The target was a DinB-like domain-containing protein from Bacillaceae: MAEAIFEQLRFTRAYTLRALSSISKEVVDVIPAGFNNNIRWNAGHVLGAYEQLLYTNTGETGQLSKDFIDFFKGGTKPSDWQEEPPAYEEIITLLEQQVEQVISTYEGRLDEVIPKEMKLGSFEIKTVRDMISFNIFHEGLHTGLINGLKRSLGK

The starting design was a 64-residue minibinder: SIEALAEFLKELFTPDFLREMGVDPDHPDAKRIFEYDVFRTLLPIYGVFGSEEKYRRQFERYFN

Predicted starting complex, target first:
């Protein structure tokens, strides 16, 4: 049975992947004037946030190493990278796989209370549903920024 | 609602939030990026849930 939030998650990820598919590999690392990140960072940030926020707070083991996540977590930027970041193609492959993994893990668990109530901005997070809802909004913000980066780069 | 989303985003898009997103708030494109590109991206994600057909048609429109 298709839960509305899982359909929203699939739609959001499909939109992210479509935004990324129109971008040449030469462009994903450009940091436009007035920005301090790039398309590769935003794509990795979307991917890592589901593991940092959803999996970690529900006791699940994600698929990303700590080192992978640390390239893209909040407060980082490409100019600070000390090593080669994960390949863009690897990020895309993981983005393609993640949604069905999330759905498989959390189907039937949407009303499960997370161990610690939290606020993320104006979002009050009590359940798995709340956390997935936040991650959808967060992905939308960063996909919107990807679209903004593309327009600034003439793409 | 679309109006509620627009008001929420206006309050969210402070200079400090723009810097956190990695954008210089004084950049000439900052207003376009957040008031148009981000807002436009969020609209279909938060479109009105109605009949399955209505939802599917909205989804197709924003992917093409």
């Amino acid at each position: 049975m298709a839960e509305a939030i899982f359909e929203q998650l699939r739609f959001t990820r499909a939109y992210t992947l479509r935004a990324l598919s129109s971008i040449s590999k030469e462009v994903v690392d450009v940091i436009p004037a007035g920005f301090n990140n790039n398309i590769r960072w935003n794509a990795g940030h979307v991917l890592g946030a589901y593991e940092q926020l959803l999996y970690t707070n529900t006791g699940e083991t994600g698929q990303l190493s700590k080192d992978f996540i640390d390239f893209f977590k909040g407060g980082t930027k490409p100019s600070d990278w000390q090593e080669e970041p994960p390949a863009y193609e690897e990020i895309i492959t993981l983005l393609e796989q993640q949604v069905e993994q999330v759905i498989s893990t959390y189907e039937g668990r949407l009303d499960e209370v997370i161990p610690k109530e939290m606020k993320l901005g104006s979002f009050e997070i009590k359940t798995v549903r709340d956390m997935i809802s936040f991650n959808i909004f967060h992905e939308g913000l960063h996909t919107g920024l990807i679209n903004g980066l593309k327009r600034s780069l003439g793409k | 609602s679309i109006e509620a989303l627009a008001e929420f985003l206006k309050e969210l898009f402070t200079p400090d939030f723009l810097r956190e997103m990695g954008v210089d708030p004084d950049h000439p494109d900052a207003k376009r990026i957040f008031e148009y590109d981000v807002f436009r991206t969020l609209l279909p994600i938060y479109g009105v849930f109605g009949s399955e057909e209505k939802y599917r048609r909205q989804f197709e429109r924003y992917f093409n």

The site was mostly helical. Binder helices 1 and 2 covered target Phe137 and Leu141, and the following loop ran along target Ala33 to Asn36. Binder helix 3 crossed target Gly140, Gly144 and Gly148, reaching from Arg151 to Phe11 and Tyr15. All structures and binding outcomes were computed, not measured. Each mutant was compared with the template, the best design up to that point.

## Mutant 1

Arginine 57, in binder helix 4, was changed to glutamate. It had made no steady target contact. In short, better binding was predicted, and the mutant became the template.

Glu57 did not engage the target either, so any effect was presumably indirect. Elsewhere, binder Phe13 and Phe49 met target Leu141 and Phe11, respectively, and binder Arg40 moved away from target Arg151 and hydrogen-bonded to Tyr15.

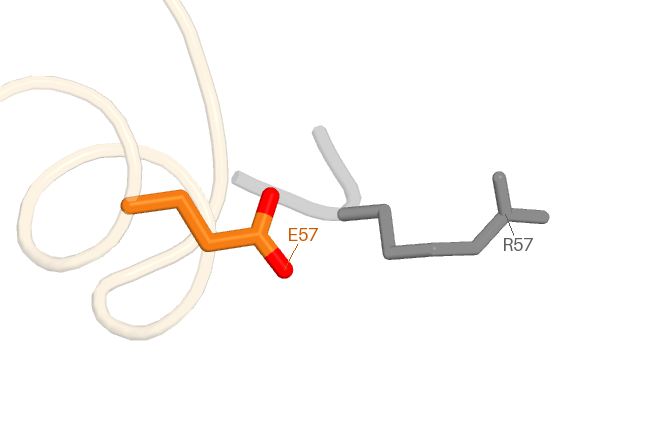
Arginine 57 to glutamate, with the old side chain gray and the new one orange; target residues, blue in close-ups, are too distant to appear. Throughout, dashed lines are the polar contacts of just the one model drawn; the text counts only contacts that most of the models share.

## Mutant 2

Binder phenylalanine 8 was changed to tyrosine and proline 44 to leucine. Phe8 had touched target Phe123 and Phe137, and Pro44 target Phe11 and Tyr15. In summary, the pair was a predicted setback.

Tyr8 hydrogen-bonded to target Ser122 but left Phe123, while Leu44 kept only Tyr15. The lost aromatic packing may have outweighed the new bond, though neither change was tested alone.

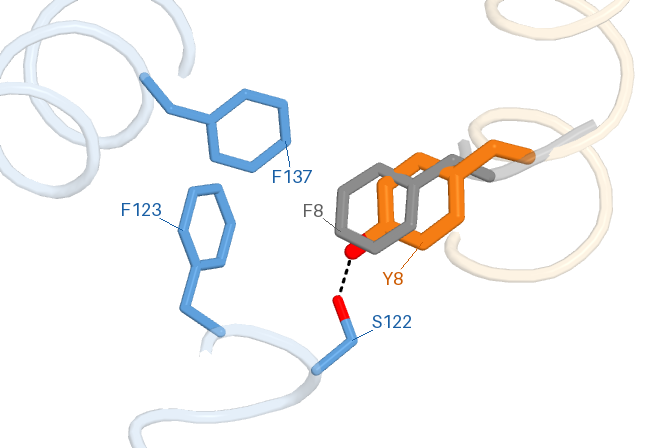
Phenylalanine 8 to tyrosine, with target Ser122, Phe123 and Phe137.

## Mutant 3

Binder glycine 22 was changed to valine and leucine 42 to histidine. Gly22 had shared a backbone hydrogen bond with target Asn36, and Leu42 had rested on target Phe137 and Gly140. With the template as baseline, predicted affinity fell sharply.

No reliable pose emerged. Valine might have strained the loop, or polar histidine might have fitted the nonpolar patch poorly.

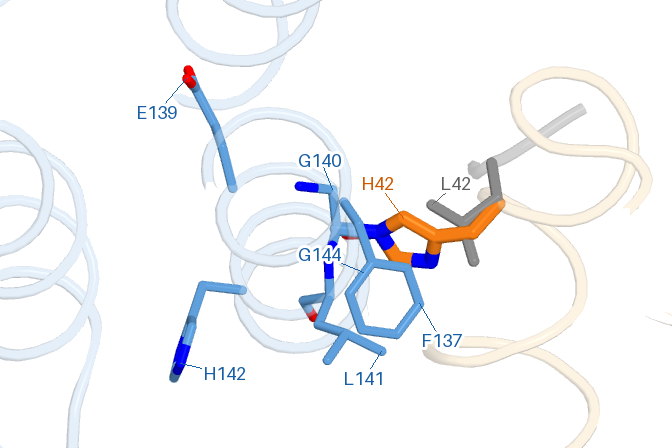
Leucine 42 to histidine, with target Phe137, Gly140 and Leu141.

## Mutant 4

Valine 38, in binder helix 3, was changed to glycine. It had sat against target Leu141 and Gly144. The effect was a large drop in modelled affinity.

Gly38 only grazed target Gly140 and Gly144, the pose shifted, and binder Leu9 left target Phe137. Removing the side chain probably left a gap, and glycine may also have loosened the helix.

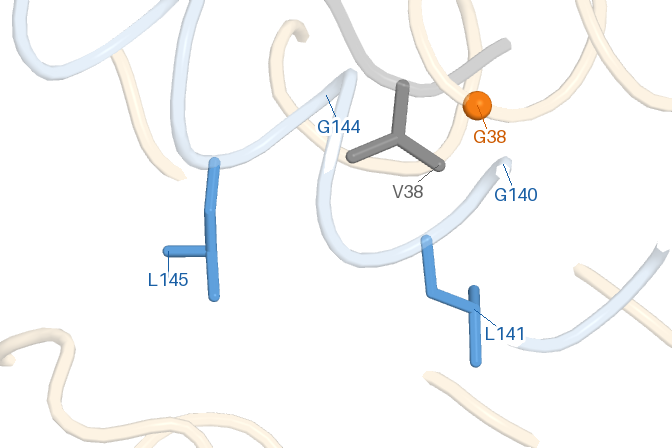
Valine 38 to glycine, with target Gly140, Leu141 and Gly144.

## Mutant 5

Binder arginine 40 was changed to serine and leucine 42 to isoleucine. Arg40 had hydrogen-bonded to target Tyr15, and Leu42 had touched target Phe137 and Gly140. The computed verdict was strongly destabilizing for binding.

Ser40 scarcely reached Tyr15, and Ile42 exchanged Phe137 for Leu141. Binder Ile45 also lost target Tyr15. Either change could have unsettled the packing of helix 3.

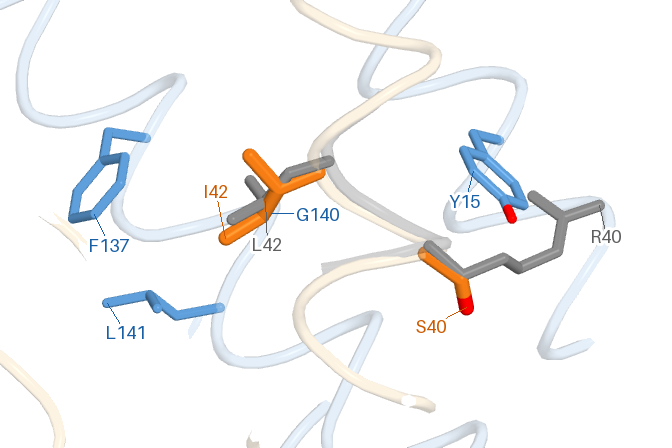
Arginine 40 to serine and leucine 42 to isoleucine, with target Tyr15, Phe137, Gly140 and Leu141.

## Mutant 6

Isoleucine 45, in binder helix 3, was changed to arginine. It had packed against target Phe11, Thr12 and Tyr15, with a backbone hydrogen bond to Gln8. The prediction was for greatly reduced binding.

Arg45 hydrogen-bonded to target Thr12 and the Ile136 backbone but lost Gln8 and both rings. These polar bonds apparently could not replace a close nonpolar fit.

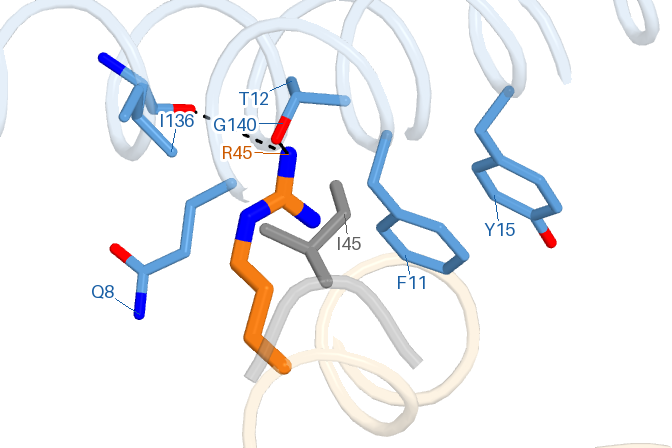
Isoleucine 45 to arginine, with target Phe11, Thr12, Tyr15 and Ile136.

## Mutant 7

Threonine 41, in binder helix 3, was changed to leucine. It had touched target Tyr15, Thr143 and Gly144 and hydrogen-bonded to Asn147. Put briefly, much worse binding was expected.

Leu41 kept only Tyr15 and Thr143, while binder Val38 and Leu42 lost target Gly144 and Gly140, respectively. Besides lacking a hydroxyl, the larger side chain probably held helix 3 off the glycines.

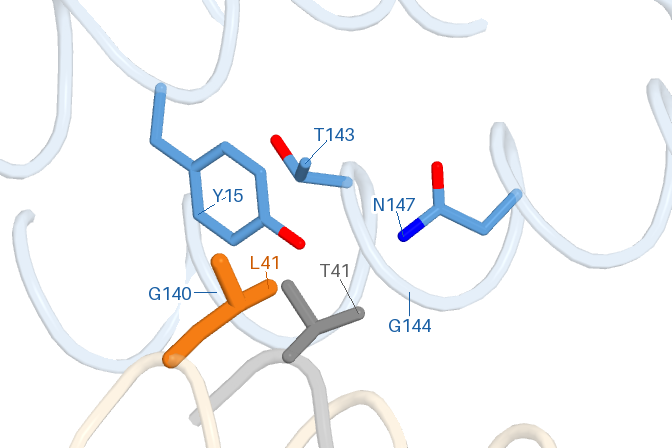
Threonine 41 to leucine, with target Tyr15, Thr143, Gly144 and Asn147.

## Mutant 8

Valine 23, in the binder loop, was changed to aspartate. It had leaned on target Phe35. Overall, this was a modelled setback.

Asp23 lost Phe35 and only brushed target Gly34 and Asn36. A carboxylate, which prefers water, was probably a poor partner for the ring.

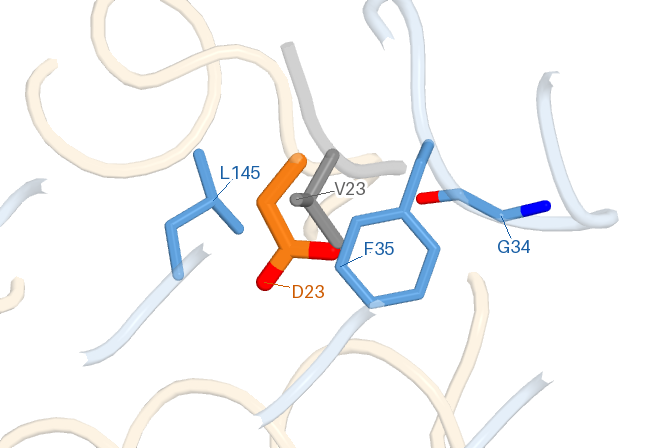
Valine 23 to aspartate, with target Gly34, Phe35 and Leu145.

## Mutant 9

Binder phenylalanine 17 was changed to tyrosine and valine 38 to glutamate. Both had contacted target Leu141, and Val38 also Gly144. Relative to the template, computed affinity dropped steeply.

The complex could not be modelled with confidence. Burying a charge at position 38 was a plausible cause, but the added hydroxyl at 17 may have contributed.

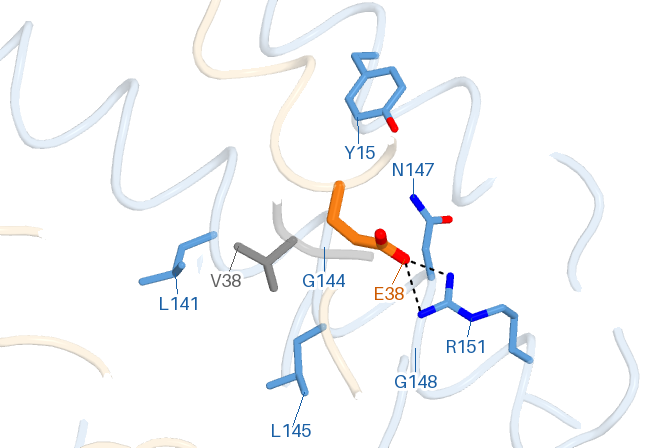
Valine 38 to glutamate, with target Leu141, Gly144 and Leu145.

## Mutant 10

Binder isoleucine 45, which contacted target Gln8, Phe11, Thr12 and Tyr15, was changed to alanine. This lowered predicted affinity.

Ala45 retained only a faint contact with Gln8, and binder Thr41 lost its hydrogen bond to target Asn147. A methyl group seemed too small to fill the space.

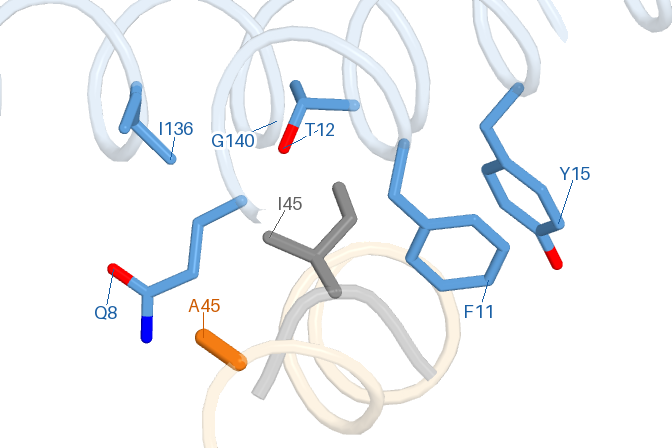
Isoleucine 45 to alanine, with target Gln8, Phe11, Thr12 and Tyr15.

## Mutant 11

Leucine 9, in binder helix 1, was changed to tyrosine. It had lain against target Phe137. The change was predicted to destabilize binding.

Tyr9 still touched Phe137, so its own contacts did not explain the result. Farther away, binder Ile33 lost target Gly148.

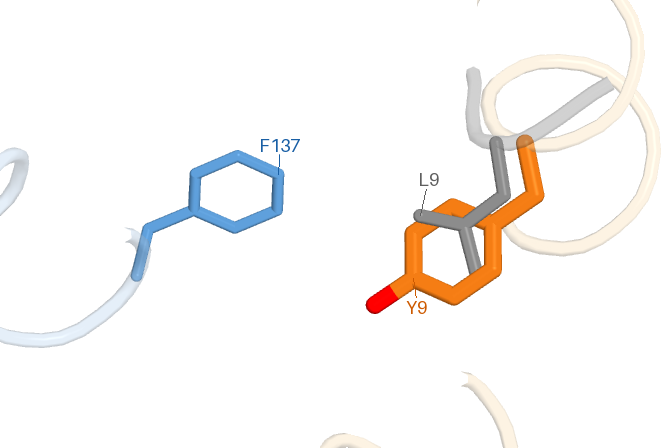
Leucine 9 to tyrosine, with target Phe137.

## Mutant 12

Binder phenylalanine 8 was changed to tryptophan and isoleucine 45 to leucine. Phe8 had touched target Phe123 and Phe137, and Ile45 target Gln8, Phe11, Thr12 and Tyr15. The prediction was for reduced binding.

Trp8 kept only Phe123, and Leu45 only Phe11 and Thr12. Either loss of packing could have been responsible.

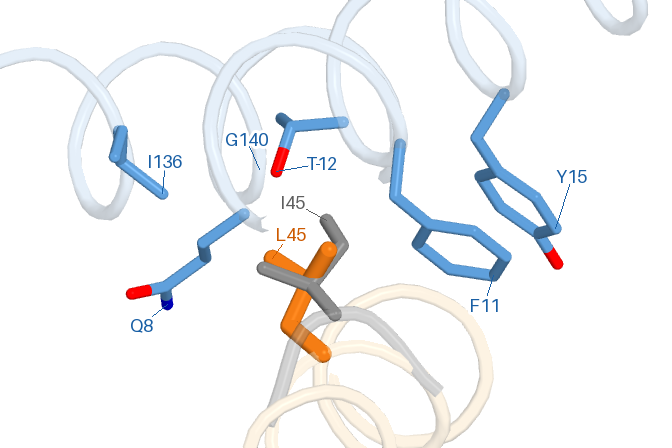
Isoleucine 45 to leucine, with target Gln8, Phe11, Thr12 and Tyr15.

## Mutant 13

Binder isoleucine 45 was changed to leucine alone, at the same patch of target Gln8, Phe11, Thr12 and Tyr15. In short, far worse binding was predicted.

Leu45 again lost Tyr15 and the bond to Gln8. Because leucine and isoleucine are isomers, shape evidently mattered beyond hydrophobicity. The milder outcome of mutant 12 suggested that Trp8 had offset part of the loss.

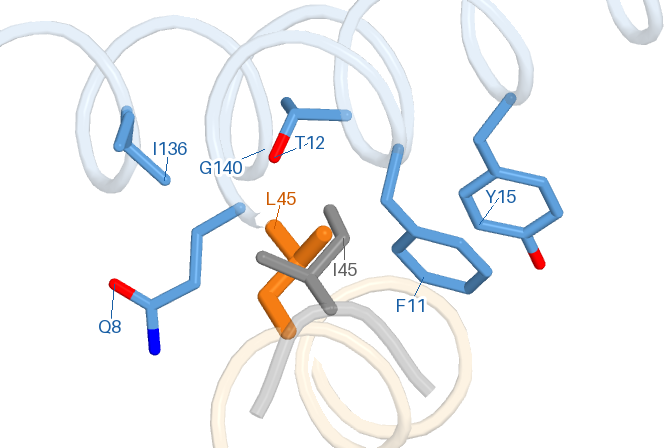
Isoleucine 45 to leucine, with target Gln8, Phe11, Thr12 and Tyr15.

## Mutant 14

Binder leucine 9 was changed to isoleucine and isoleucine 45 to methionine. Leu9 had touched target Phe137, and Ile45 target Gln8, Phe11, Thr12 and Tyr15. Together they amounted to a large predicted setback.

Ile9 made no lasting target contact, and Met45 exchanged target Phe11 for Gly140. Each position thus gave up an aromatic partner, and either might have caused the decline.

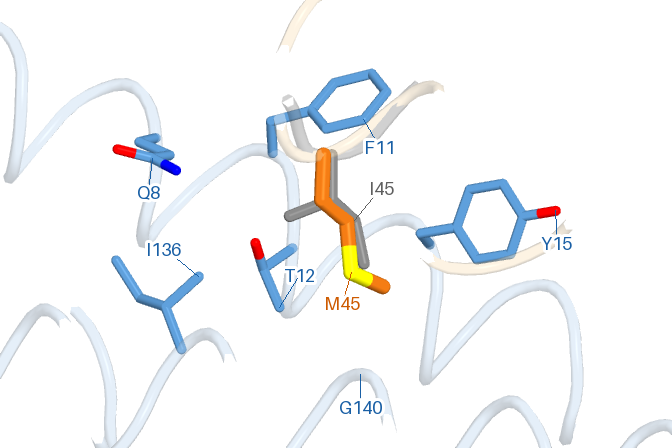
Isoleucine 45 to methionine, with target Phe11, Thr12, Tyr15 and Gly140.

## Mutant 15

Binder phenylalanine 8 was changed to methionine and isoleucine 45 to lysine. Phe8 had packed against target Phe123 and Phe137, and Ile45 against target Phe11, Thr12 and Tyr15. Against the template, modelled affinity was much lower.

Met8 had no steady partner, Lys45 hardly reached target Gln8, and binder Leu9 left target Phe137. Packing appeared to weaken at both aromatic patches, with each change's share unresolved.

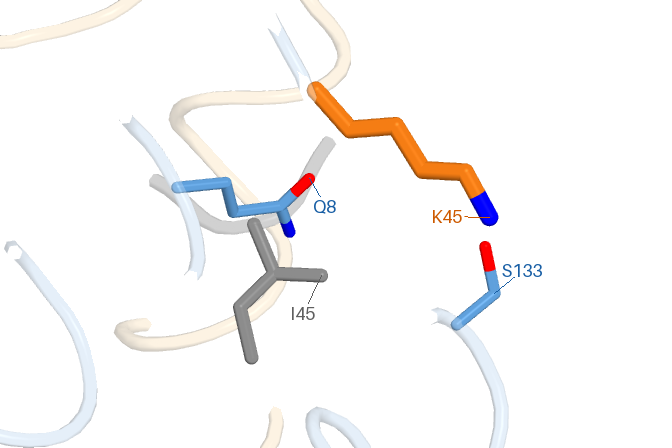
Isoleucine 45 to lysine, with target Gln8 and Ser133.

## Mutant 16

Binder glutamate 11 was changed to lysine and histidine 27 to phenylalanine. Glu11 had made no steady target contact, while His27 had touched target Gly34 and hydrogen-bonded to the Ala33 backbone. The changes greatly raised predicted affinity, and the mutant became the template.

Phe27 lay against Ala33 and Gly34, and binder Asp37 added packing against target Arg151. Lys11 remained out of contact. A nonpolar ring may have suited the target loop better, although an indirect effect of Lys11 could not be excluded. The bond from binder Arg40 to target Tyr15 disappeared, as in many other mutants, so it seemed dispensable.

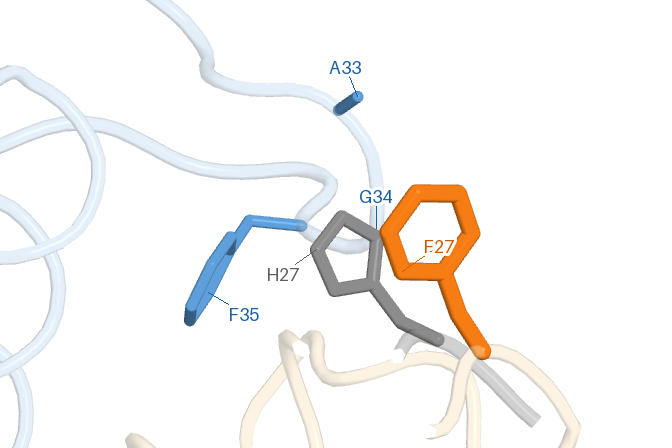
Histidine 27 to phenylalanine, with target Ala33, Gly34 and Phe35.

## What the predictions favored

The best design carried arginine 57 to glutamate, glutamate 11 to lysine and histidine 27 to phenylalanine. Its interface was modelled confidently, and its predicted binding far exceeded that of the starting design: SIEALAEFLKKLFTPDFLREMGVDPDFPDAKRIFEYDVFRTLLPIYGVFGSEEKYREQFERYFN

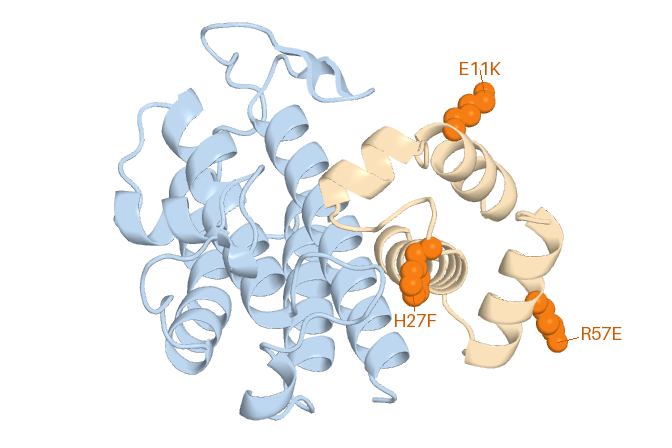
The final complex, with the target pale blue, the binder pale orange and the changed side chains as orange spheres.

The predictions favored keeping the close fit of binder helix 3: a compact nonpolar Val38 over target Leu141 and Gly144, a small hydroxyl-bearing Thr41 at target Asn147, and Ile45 against target Phe11, Thr12 and Tyr15. No replacement at 45 matched isoleucine, whether smaller, charged or similarly hydrophobic. Hydrophobic binder Phe8, Leu9, Leu12 and Leu42 surrounded target Phe137, and binder Asp37 formed a salt bridge with target Arg151, though Leu12 and Asp37 were never varied.

In the binder loop, the models favored nonpolar Val23 on target Phe35 and, with Lys11 present, Phe27 on target Ala33 and Gly34. They disfavored charge at positions 23 and 45, loss of the side chain at 38, extra bulk at 9 and 41, and trading contacts with the target's aromatic rings for hydrogen bonds.